# Nanobody substitutions against a DUF3806 domain-containing protein

The target is a DUF3806 domain-containing protein from an Acidobacteriota bacterium.

Target sequence: MNQLKAIEENAELVINGVGRMCGVQLDYDEKSVEWLDGYIKRNRKDFDEKTVEKMTNILGSFLGECIRRNFGGEWKISENGFGIIFDSKNAVYPFAKTEKHLRNGSEDSIVGLYKMIPVVFNK

Starting nanobody, numbered sequentially along the chain: QVQLQESGGGLVQAGGSLRLSCAASGRTGDAFIMGWFRQAPGKEREFVATVDWPSGSAVYADFVKGRFTLSRDNAKNMVYLQMNSLKPEDTAVYYCGALLIYDSYGQVYLYEYWGQGTQVTVSS

A model of the two together, with the target as the first chain:
Amino acid sequence: MNQLKAIEENAELVINGVGRMCGVQLDYDEKSVEWLDGYIKRNRKDFDEKTVEKMTNILGSFLGECIRRNFGGEWKISENGFGIIFDSKNAVYPFAKTEKHLRNGSEDSIVGLYKMIPVVFNK
Amino acid sequence: QVQLQESGGGLVQAGGSLRLSCAASGRTGDAFIMGWFRQAPGKEREFVATVDWPSGSAVYADFVKGRFTLSRDNAKNMVYLQMNSLKPEDTAVYYCGALLIYDSYGQVYLYEYWGQGTQVTVSS
């Protein structure tokens, strides 16, 4: 399966599956990134390594699609890994950021990244 | 093929208690989120309470907090809903729902499953 197609499918499953099962309405927007930030905060300390890997895949896909759909950029492989590239100076790495938030906590907050993009990248 | 089987429903007087149980069988994926929804006649199915399986942390609809407690038995793949201080407006069919994670060649897939429901009737 195309990697981009899998990312889009996983992002949709966050909205339609995770949202429904948790009783919240999710969409590709800042409020939903805030909700997922809270989800990570509430649950991360009990996740084992295998769970961190799966959550990185699912939640990183959703975070990246929120960024791409609202601020632009393109999913690309670069020297710094797989991420969303805006231009030669501006890129973000949603999977890496999501993993850091899961492992390190609020100092690596996904909502922090999301809010900085329009300010820092002039979007 | 996954089956979810609810039990513990029934008729109870207002102020009473019931404990619902849900068992998952035939499971080939990992549990992610499991819990309870309900549907009263003429209404849409509504969220009641679910547990994040890896962490054990539960979330509740605003209307049931303080009266219902969700718990799980990880070893038995069971989720429970302890319902106290029941009111007639809690009368509904209660459905067990589960979101499972499957991992194939580094891709993650989610599948949603539902039980057939168990009737809870609270008399005044």
């Amino acid at each position: 399966m195309n990697q981009l197609k899998a990312i889009e499918e996983n992002a949709e499953l966050v909205i339609n599956g995770v949202g429904r099962m948790c009783g919240v309405q999710l969409d590709y927007d800042e409020k939903s990134v805030e909700w997922l930030d809270g989800y990570i905060k509430r649950n991360r300390k009990d996740f084992d390594e295998k769970t961190v890997e799966k959550m990185t895949n699912i939640l990183g896909s959703f975070l990246g699609e929120c960024i791409r759909r609202n601020f632009g950029g393109e999913w690309k492989i670069s020297e710094n890994g797989f991420g969303i590239i805006f231009d030669s100076k501006n890129a973000v790495y949603p999977f890496a950021k999501t993993e850091k938030h899961l492992r390190n906590g609020s100092e690596d907050s996904i909502v922090g990244l999301y809010k900085m993009i329009p300010v820092v990248f002039n979007k | 093929q996954v089956q979810l089987q609810e039990s513990g429903g029934g008729l109870v007087q207002a102020g009473g208690s019931l404990r619902l149980s849900c068992a998952a069988s035939g499971r080939t994926g990992d549990a992610f989120i499991m819990g309870w929804f309900r549907q009263a006649p003429g209404k849409e199915r509504e969220f009641v309470a679910t547990v994040d399986w890896p962490s054990g942390s539960a979330v509740y609809a605003d209307f049931v907090k303080g009266r219902f407690t969700l718990s799980r038995d990880n070893a038995k793949n069971m989720v429970y809903l302890q319902m106290n201080s029941l009111k007639p407006e809690d009368t509904a069919v209660y459905y067990c729902g589960a979101l499972l994670i499957y991992d194939s060649y580094g891709q993650v897939y989610l599948y949603e499953y539902w039980g057939q429901g168990t009737q809870v009737t609270v008399s005044s």

All structures and binding effects here come from calculation, not experiment.

## Trial 1: D52F/Q107R

Binder D52, in CDR2, hydrogen-bonds to target Y39 and rests against target N43, while Q107, in CDR3, only grazes target A6. The pair is predicted to be severely damaging, so the starting design remains the baseline.

No reliable bound structure emerges. Putting a bulky ring in place of a small hydrogen-bonding group may be the problem, but neither substitution is tested alone.

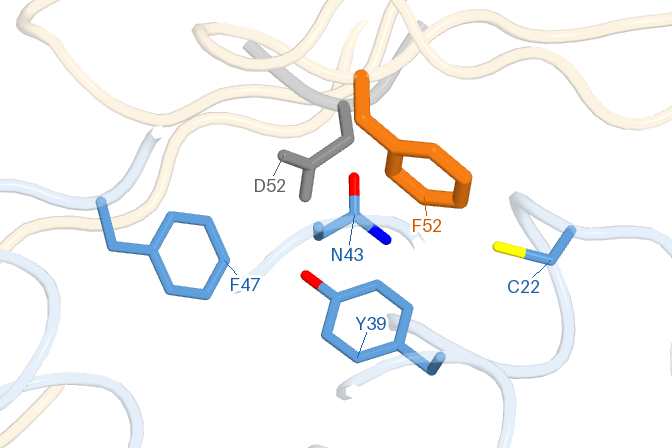
D52F, with the old side chain gray, the new one orange, and target C22, Y39, N43 and F47 blue. Each close-up shows one of several predicted models, with close polar atoms joined by dashes; some don't hold up in repeat predictions, and the text doesn't count them.

## Trial 2: A31I/I101L/Q107R/V108P

A31, in CDR1, has no lasting target contact. In CDR3, I101 touches target K54 and I58, Q107 grazes target A6, and V108 lies against target K54, N57 and I58. The combination is computed to be favorable, and all four substitutions enter the baseline.

R107 now meets target A6 and forms a salt bridge with target E9. L101 touches target K54 and M55, P108 keeps the valine's partners, and I31 stays off the target. Binder D30 loses its salt bridge to target K54. The new charge pair and a proline-stiffened loop could both contribute, though their shares are unknown.

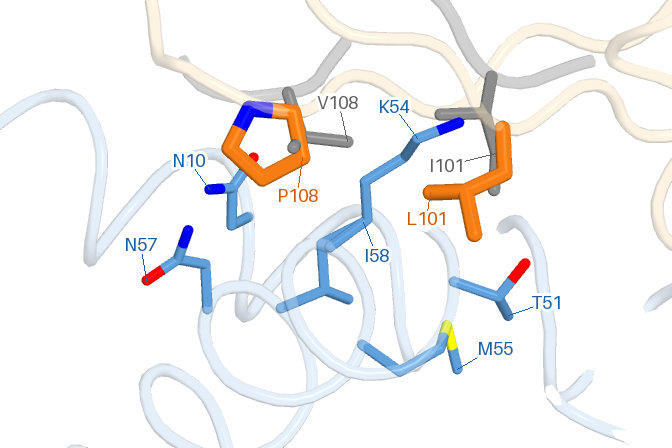
V108P and I101L beside target N10, T51, K54, M55, N57 and I58.

## Trial 3: F32L

F32, in CDR1, sits against target Y39, F47 and M55. Leucine is expected to help and is carried forward.

L32 retains only target M55. Binder D52 trades its hydrogen bond to target Y39 for one to target N43 and a salt bridge with target R42. A smaller, nonaromatic side chain may fit this spot more easily and let its neighbors settle.

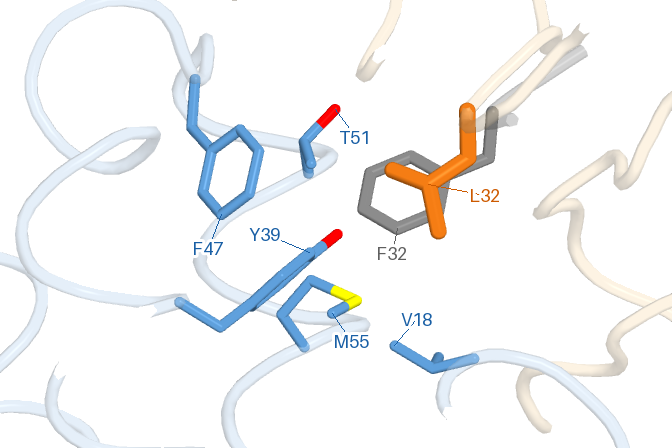
F32L among target V18, Y39, F47, T51 and M55.

## Trial 4: I33Y/S55T/G97E/L110Y

I33, in CDR1, contacts target V18 and M21, and S55, in CDR2, hydrogen-bonds to target N43. In CDR3, G97 skims target M21 and L110 covers target L13 and I58. The calculation strongly disfavors this set, and it is dropped.

The variant cannot be placed on the target with confidence. Two large rings and a new charge near a hydrophobic surface could plausibly crowd it or bury polar groups without partners.

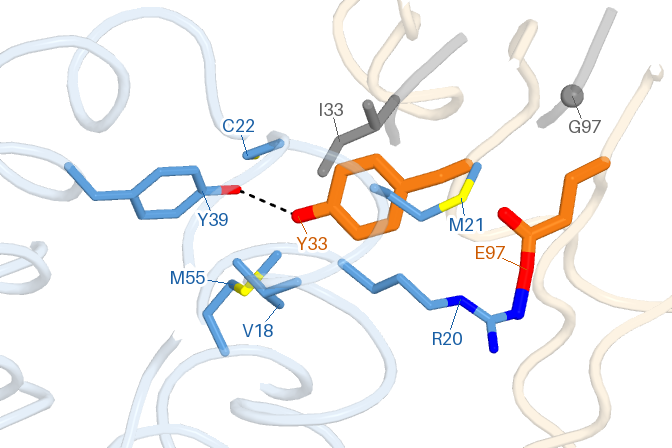
I33Y and G97E with target V18, R20, M21, C22, Y39 and M55.

## Trial 5: T50R

T50, in CDR2, hydrogen-bonds to the backbone of target M21. The arginine variant is expected to be a weaker binder, so threonine stays.

R50 bonds to the backbone of target C22 instead and brings its positive charge near target R42. Binder I33, F47 and V59 lose contact with target V18, M21 and C22, respectively. Repulsion and disturbed packing probably outweigh the gains, which include a restored salt bridge from binder D30 to target K54.

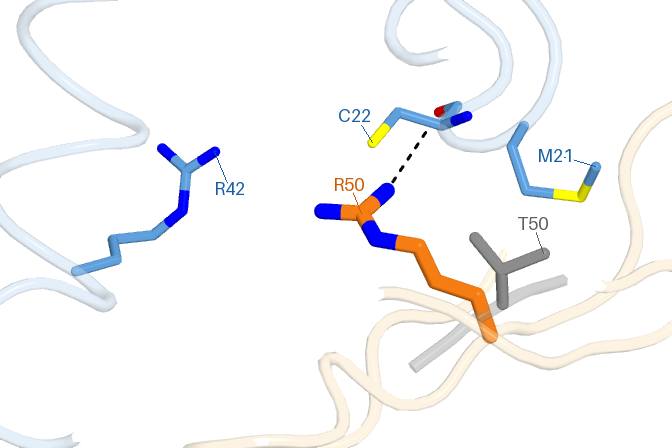
T50R next to target M21, C22 and R42.

## Trial 6: L32Y

Binder L32 rests on target M55. Tyrosine here is computed to be unfavorable, leaving the baseline unchanged.

Y32 touches target Y39, F47 and M55 and hydrogen-bonds to the first of these. Binder D52 switches back to bonding target Y39, giving up its polar links to target R42 and N43. As with phenylalanine, the ring may gain its own contacts at a neighbor's expense.

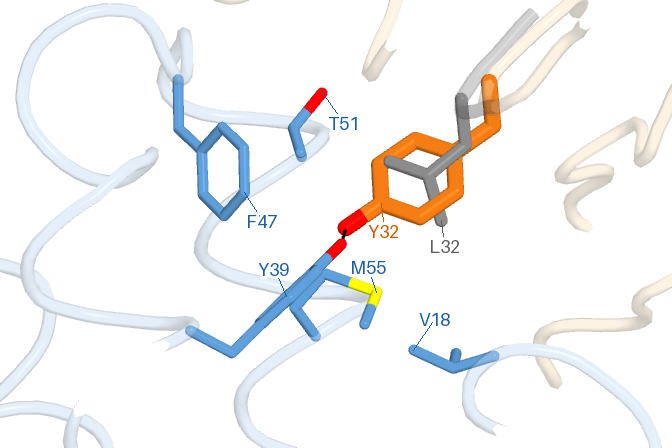
L32Y among target V18, Y39, F47, T51 and M55.

## Trial 7: L32H/S57D/P108V/L110V

L32 contacts target M55, and S57, in CDR2, just reaches target R42. P108 lies against target K54, N57 and I58, and L110 against target L13 and I58. Together the substitutions are expected to hurt greatly, and none is kept.

D57 gains a salt bridge with target R42, and V108 keeps the proline's partners. H32 bonds to target Y39 and touches target F47, but both it and binder L101 leave target M55, while V110 falls short of target I58. The new polar links apparently cannot repay the lost hydrophobic cover.

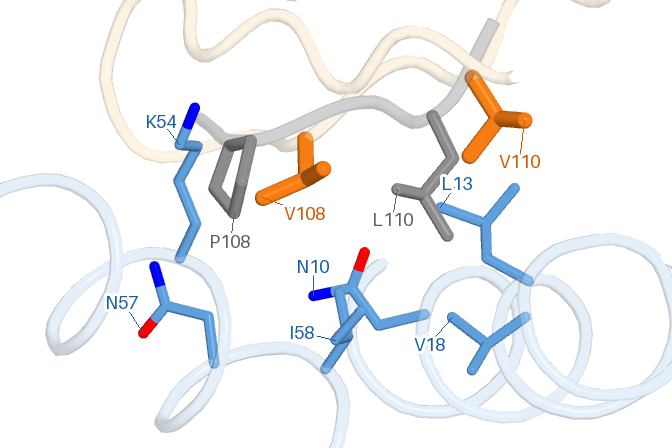
P108V and L110V with target N10, L13, V18, K54, N57 and I58.

## Trial 8: D52L/E112D

D52 forms a salt bridge with target R42 and a hydrogen bond with target N43. E112, in CDR3, pairs with target R20. This variant is disfavored by the calculation and set aside.

D112 preserves its salt bridge, whereas L52 lies against target Y39, R42 and N43 without bonding to them. A nonpolar group in that polar patch is the likelier cost, although shortening residue 112 may also matter.

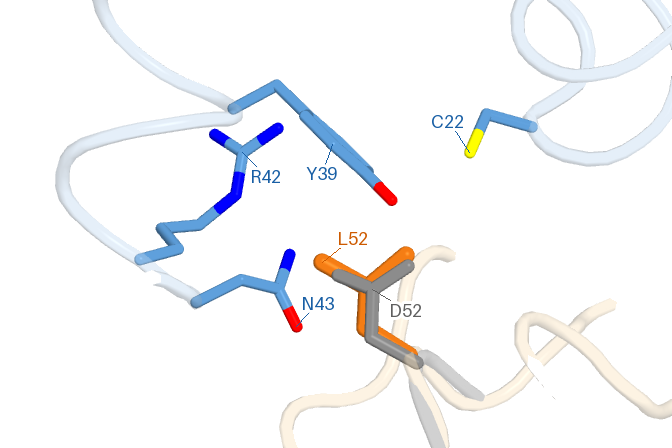
D52L facing target C22, Y39, R42 and N43.

## Trial 9: I33P/T50L/L101F/D103S

I33 touches target V18 and M21, and T50 bonds to the latter's backbone. In CDR3, L101 meets target K54 and M55, and D103 brushes target K54. The set is computed to be highly unfavorable, and the baseline stands.

There is no dependable model of this complex. Proline might distort CDR1, and leucine cannot supply threonine's side-chain hydrogen bond, but the cause cannot be singled out.

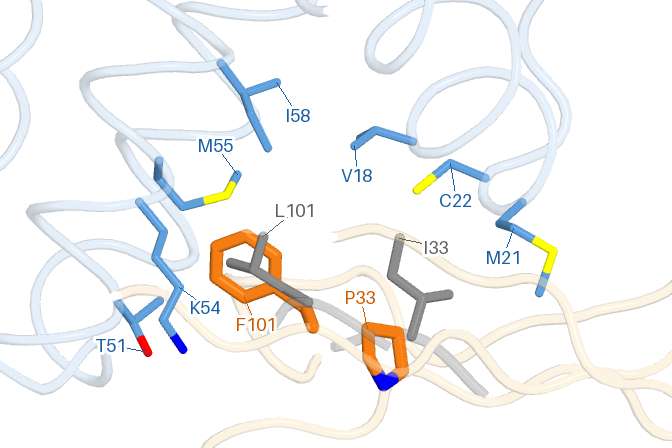
L101F and I33P, laid onto the baseline pose, with target V18, M21, C22, T51, K54, M55 and I58.

## Trial 10: T50R/Y102F

T50 bonds to the backbone of target M21, and Y102, in CDR3, lightly touches target K54. This variant is expected to be a much weaker binder and is not adopted.

R50 again bonds to the backbone of target C22 and approaches target R42, with the same packing losses as in trial 5. F102 has no stable contact. The larger penalty suggests an added cost from removing the tyrosine hydroxyl, which the contacts do not explain.

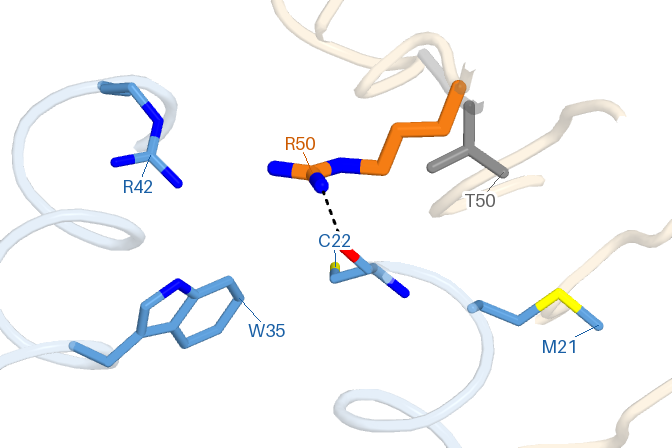
T50R with target M21, C22, W35 and R42.

## Trial 11: L99S

L99, in CDR3, nestles against G17, V18 and M21 on a target helix. Serine is predicted to be very damaging, so leucine is retained.

S99 makes no lasting contact with the target. Because this substitution stands alone, it points to L99 as a hydrophobic anchor that a short polar side chain cannot replace.

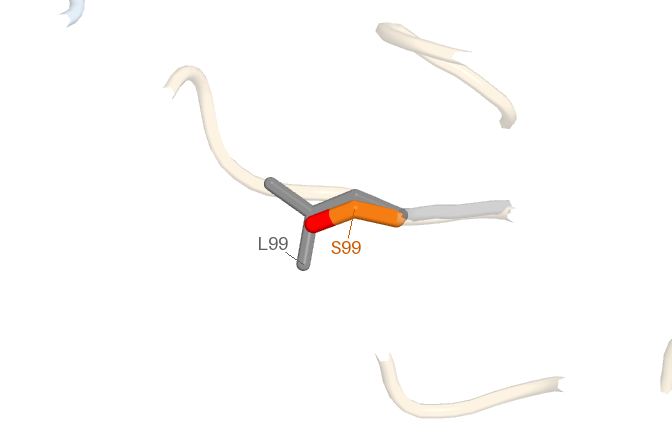
L99S, with the old binder laid onto the new pose and no target residue near enough to draw.

## Trial 12: S57N/Y109T

Both residues make only marginal contact, S57 with target R42 and Y109, in CDR3, with target L13. The pair is predicted to be advantageous and joins the baseline.

N57 hydrogen-bonds to target N43 and the backbone of target R42, while T109 merely skims target L13 and I58. Binder T50 gains packing against target M21, L101 reaches target T51, and D52 exchanges its polar links with target R42 and N43 for a bond to target Y39. The longer amide's hydrogen bonds are a plausible source of the gain, though Y109T may share in it.

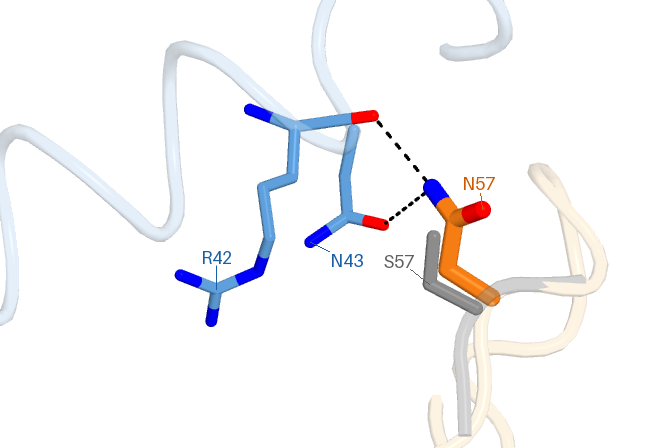
S57N beside target R42 and N43.

## Trial 13: P54Y

P54, in CDR2, leans on target D46 and F47. Tyrosine is predicted to be tolerated, with little net change, and the baseline keeps proline.

Y54 holds both partners and adds a hydrogen bond to target T51. However, binder L101 loses target T51, N57 loses its bond to target N43, and D52 switches from bonding target Y39 to target R42 and N43. Gains and losses appear to cancel.

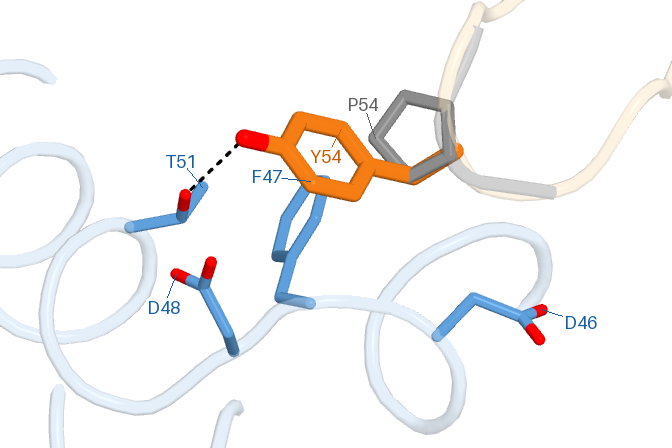
P54Y with target D46, F47, D48 and T51.

## Trial 14: L99M

Binder L99 covers target G17, V18 and M21. Methionine is expected to hurt and is not carried forward.

M99 touches the same three residues, and binder L101 loses target T51, so the contacts explain little. Hydrophobicity alone seems insufficient, and branched leucine may fit better than the more flexible methionine.

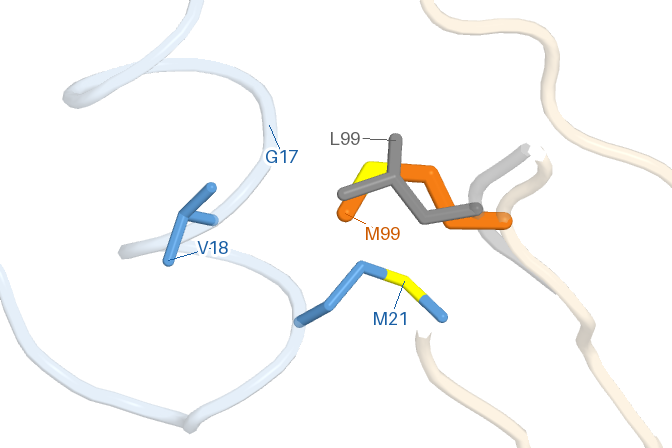
L99M against target G17, V18 and M21.

## Trial 15: D52E/L101S/T109R/L110W

D52 bonds to target Y39, and L101 spans target T51, K54 and M55. L110 sits on target L13 and I58, which T109 only skims. The calculation heavily disfavors the combination, and the baseline holds.

E52 forms polar links to target R42 and N43, W110 adds target V18 and M55, and R109 grazes target E9. S101 scarcely reaches target K54, and binder N57 loses its bond to the target backbone. Losing the packing of L101 may be costly, and the larger residues may displace their neighbors.

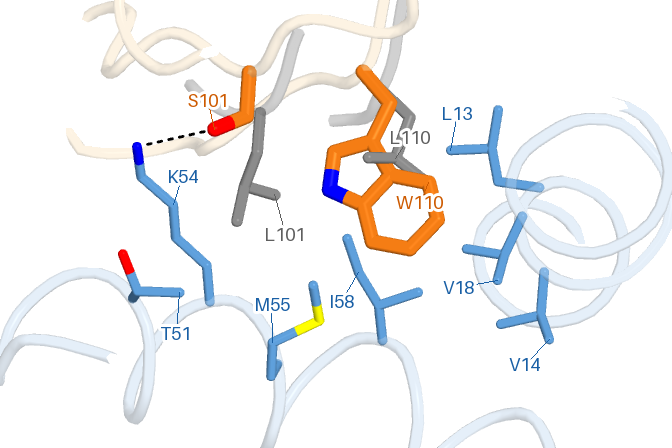
L110W and L101S with target L13, V14, V18, T51, K54, M55 and I58.

## Trial 16: I31L/D52E/S104I/T109Y

Binder I31 and S104, the latter in CDR3, have no stable target contact. D52 bonds to target Y39 and touches target N43, and T109 brushes target L13 and I58. This variant is computed to be unfavorable and is discarded.

Of the new residues, only E52 engages the target, contacting its C22, Y39, R42 and N43. Binder F47 and T50 lose packing against target M21, and binder D30 gains polar links but nears the like-charged target D48. The longer acid may shift CDR2, though indirect effects of the other substitutions remain possible.

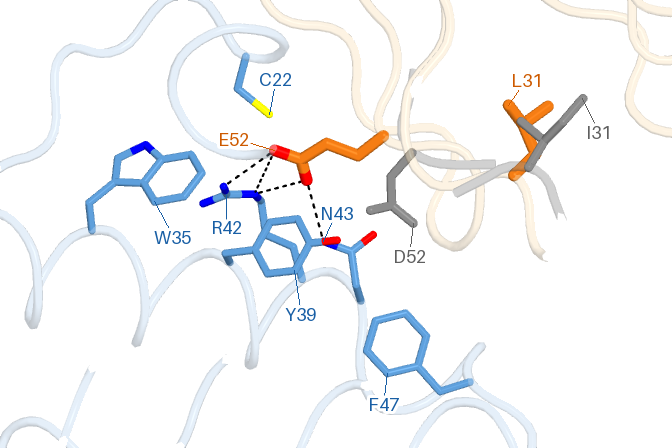
D52E and I31L with target C22, W35, Y39, R42, N43 and F47.

## Trial 17: T50I/V59R

T50 touches target M21 and bonds to its backbone, while V59, also in CDR2, rests on target C22. The pair is predicted to be strongly damaging and is not kept.

I50 contacts target C22 without a hydrogen bond, and R59 lies against the positively charged target R42. Binder F47 loses target M21, and D52 its bond to target Y39. The missing backbone bond and charge repulsion probably both contribute.

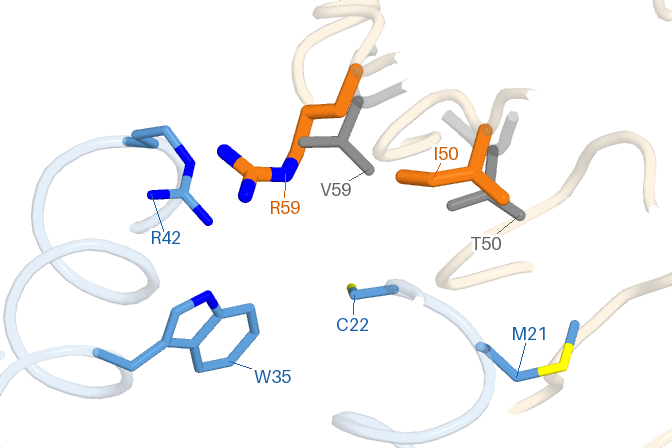
V59R and T50I near target M21, C22, W35 and R42.

## Final design: A31I/F32L/S57N/I101L/Q107R/V108P/Y109T

The best design overall combines the substitutions from trials 2, 3 and 12 and is expected to be a much stronger binder than the starting nanobody.

Final sequence: QVQLQESGGGLVQAGGSLRLSCAASGRTGDILIMGWFRQAPGKEREFVATVDWPSGNAVYADFVKGRFTLSRDNAKNMVYLQMNSLKPEDTAVYYCGALLLYDSYGRPTLYEYWGQGTQVTVSS

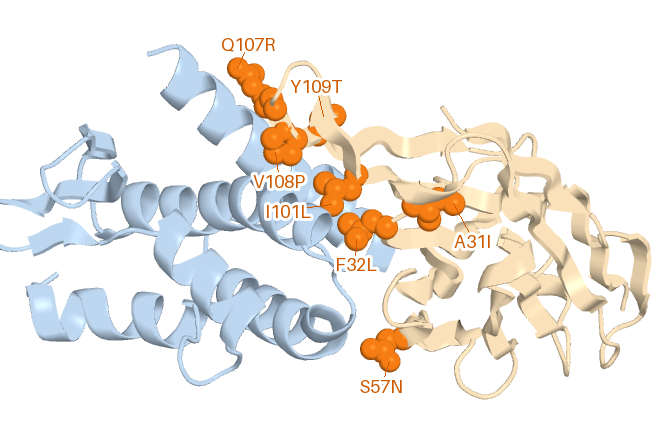
The final complex, with the target pale blue, the binder pale orange, and side chains that differ from the start as orange spheres.

## What this target wants from a binder

The predictions favor close hydrophobic cover over target V18, M21 and C22, supplied by binder I33, V59 and L99 together with framework F37, F47 and W114. Leucine at 99 is preferred to methionine and greatly preferred to serine. Binder L32, L101, P108 and L110 extend the cover over target L13, M55 and I58, and at 32 leucine is favored over phenylalanine and tyrosine despite touching less.

In CDR2, the predictions favor compact polar side chains: T50 for the backbone of target M21, and D52, S55 and N57 for target Y39, R42 and N43. Binder R107 and E112 complement the charges of target E9 and R20. Among these polar positions, only 50 is tested alone, so the other preferences are less certain. Position 54 accepts proline or tyrosine.

The calculations argue against arginine at 50 or 59 near target R42 and against shrinking the hydrophobic anchors. Every variant that lengthens D52 or makes it nonpolar is also disfavored, though always alongside other substitutions. An extra hydrogen bond or salt bridge is not expected to pay when it costs packing elsewhere.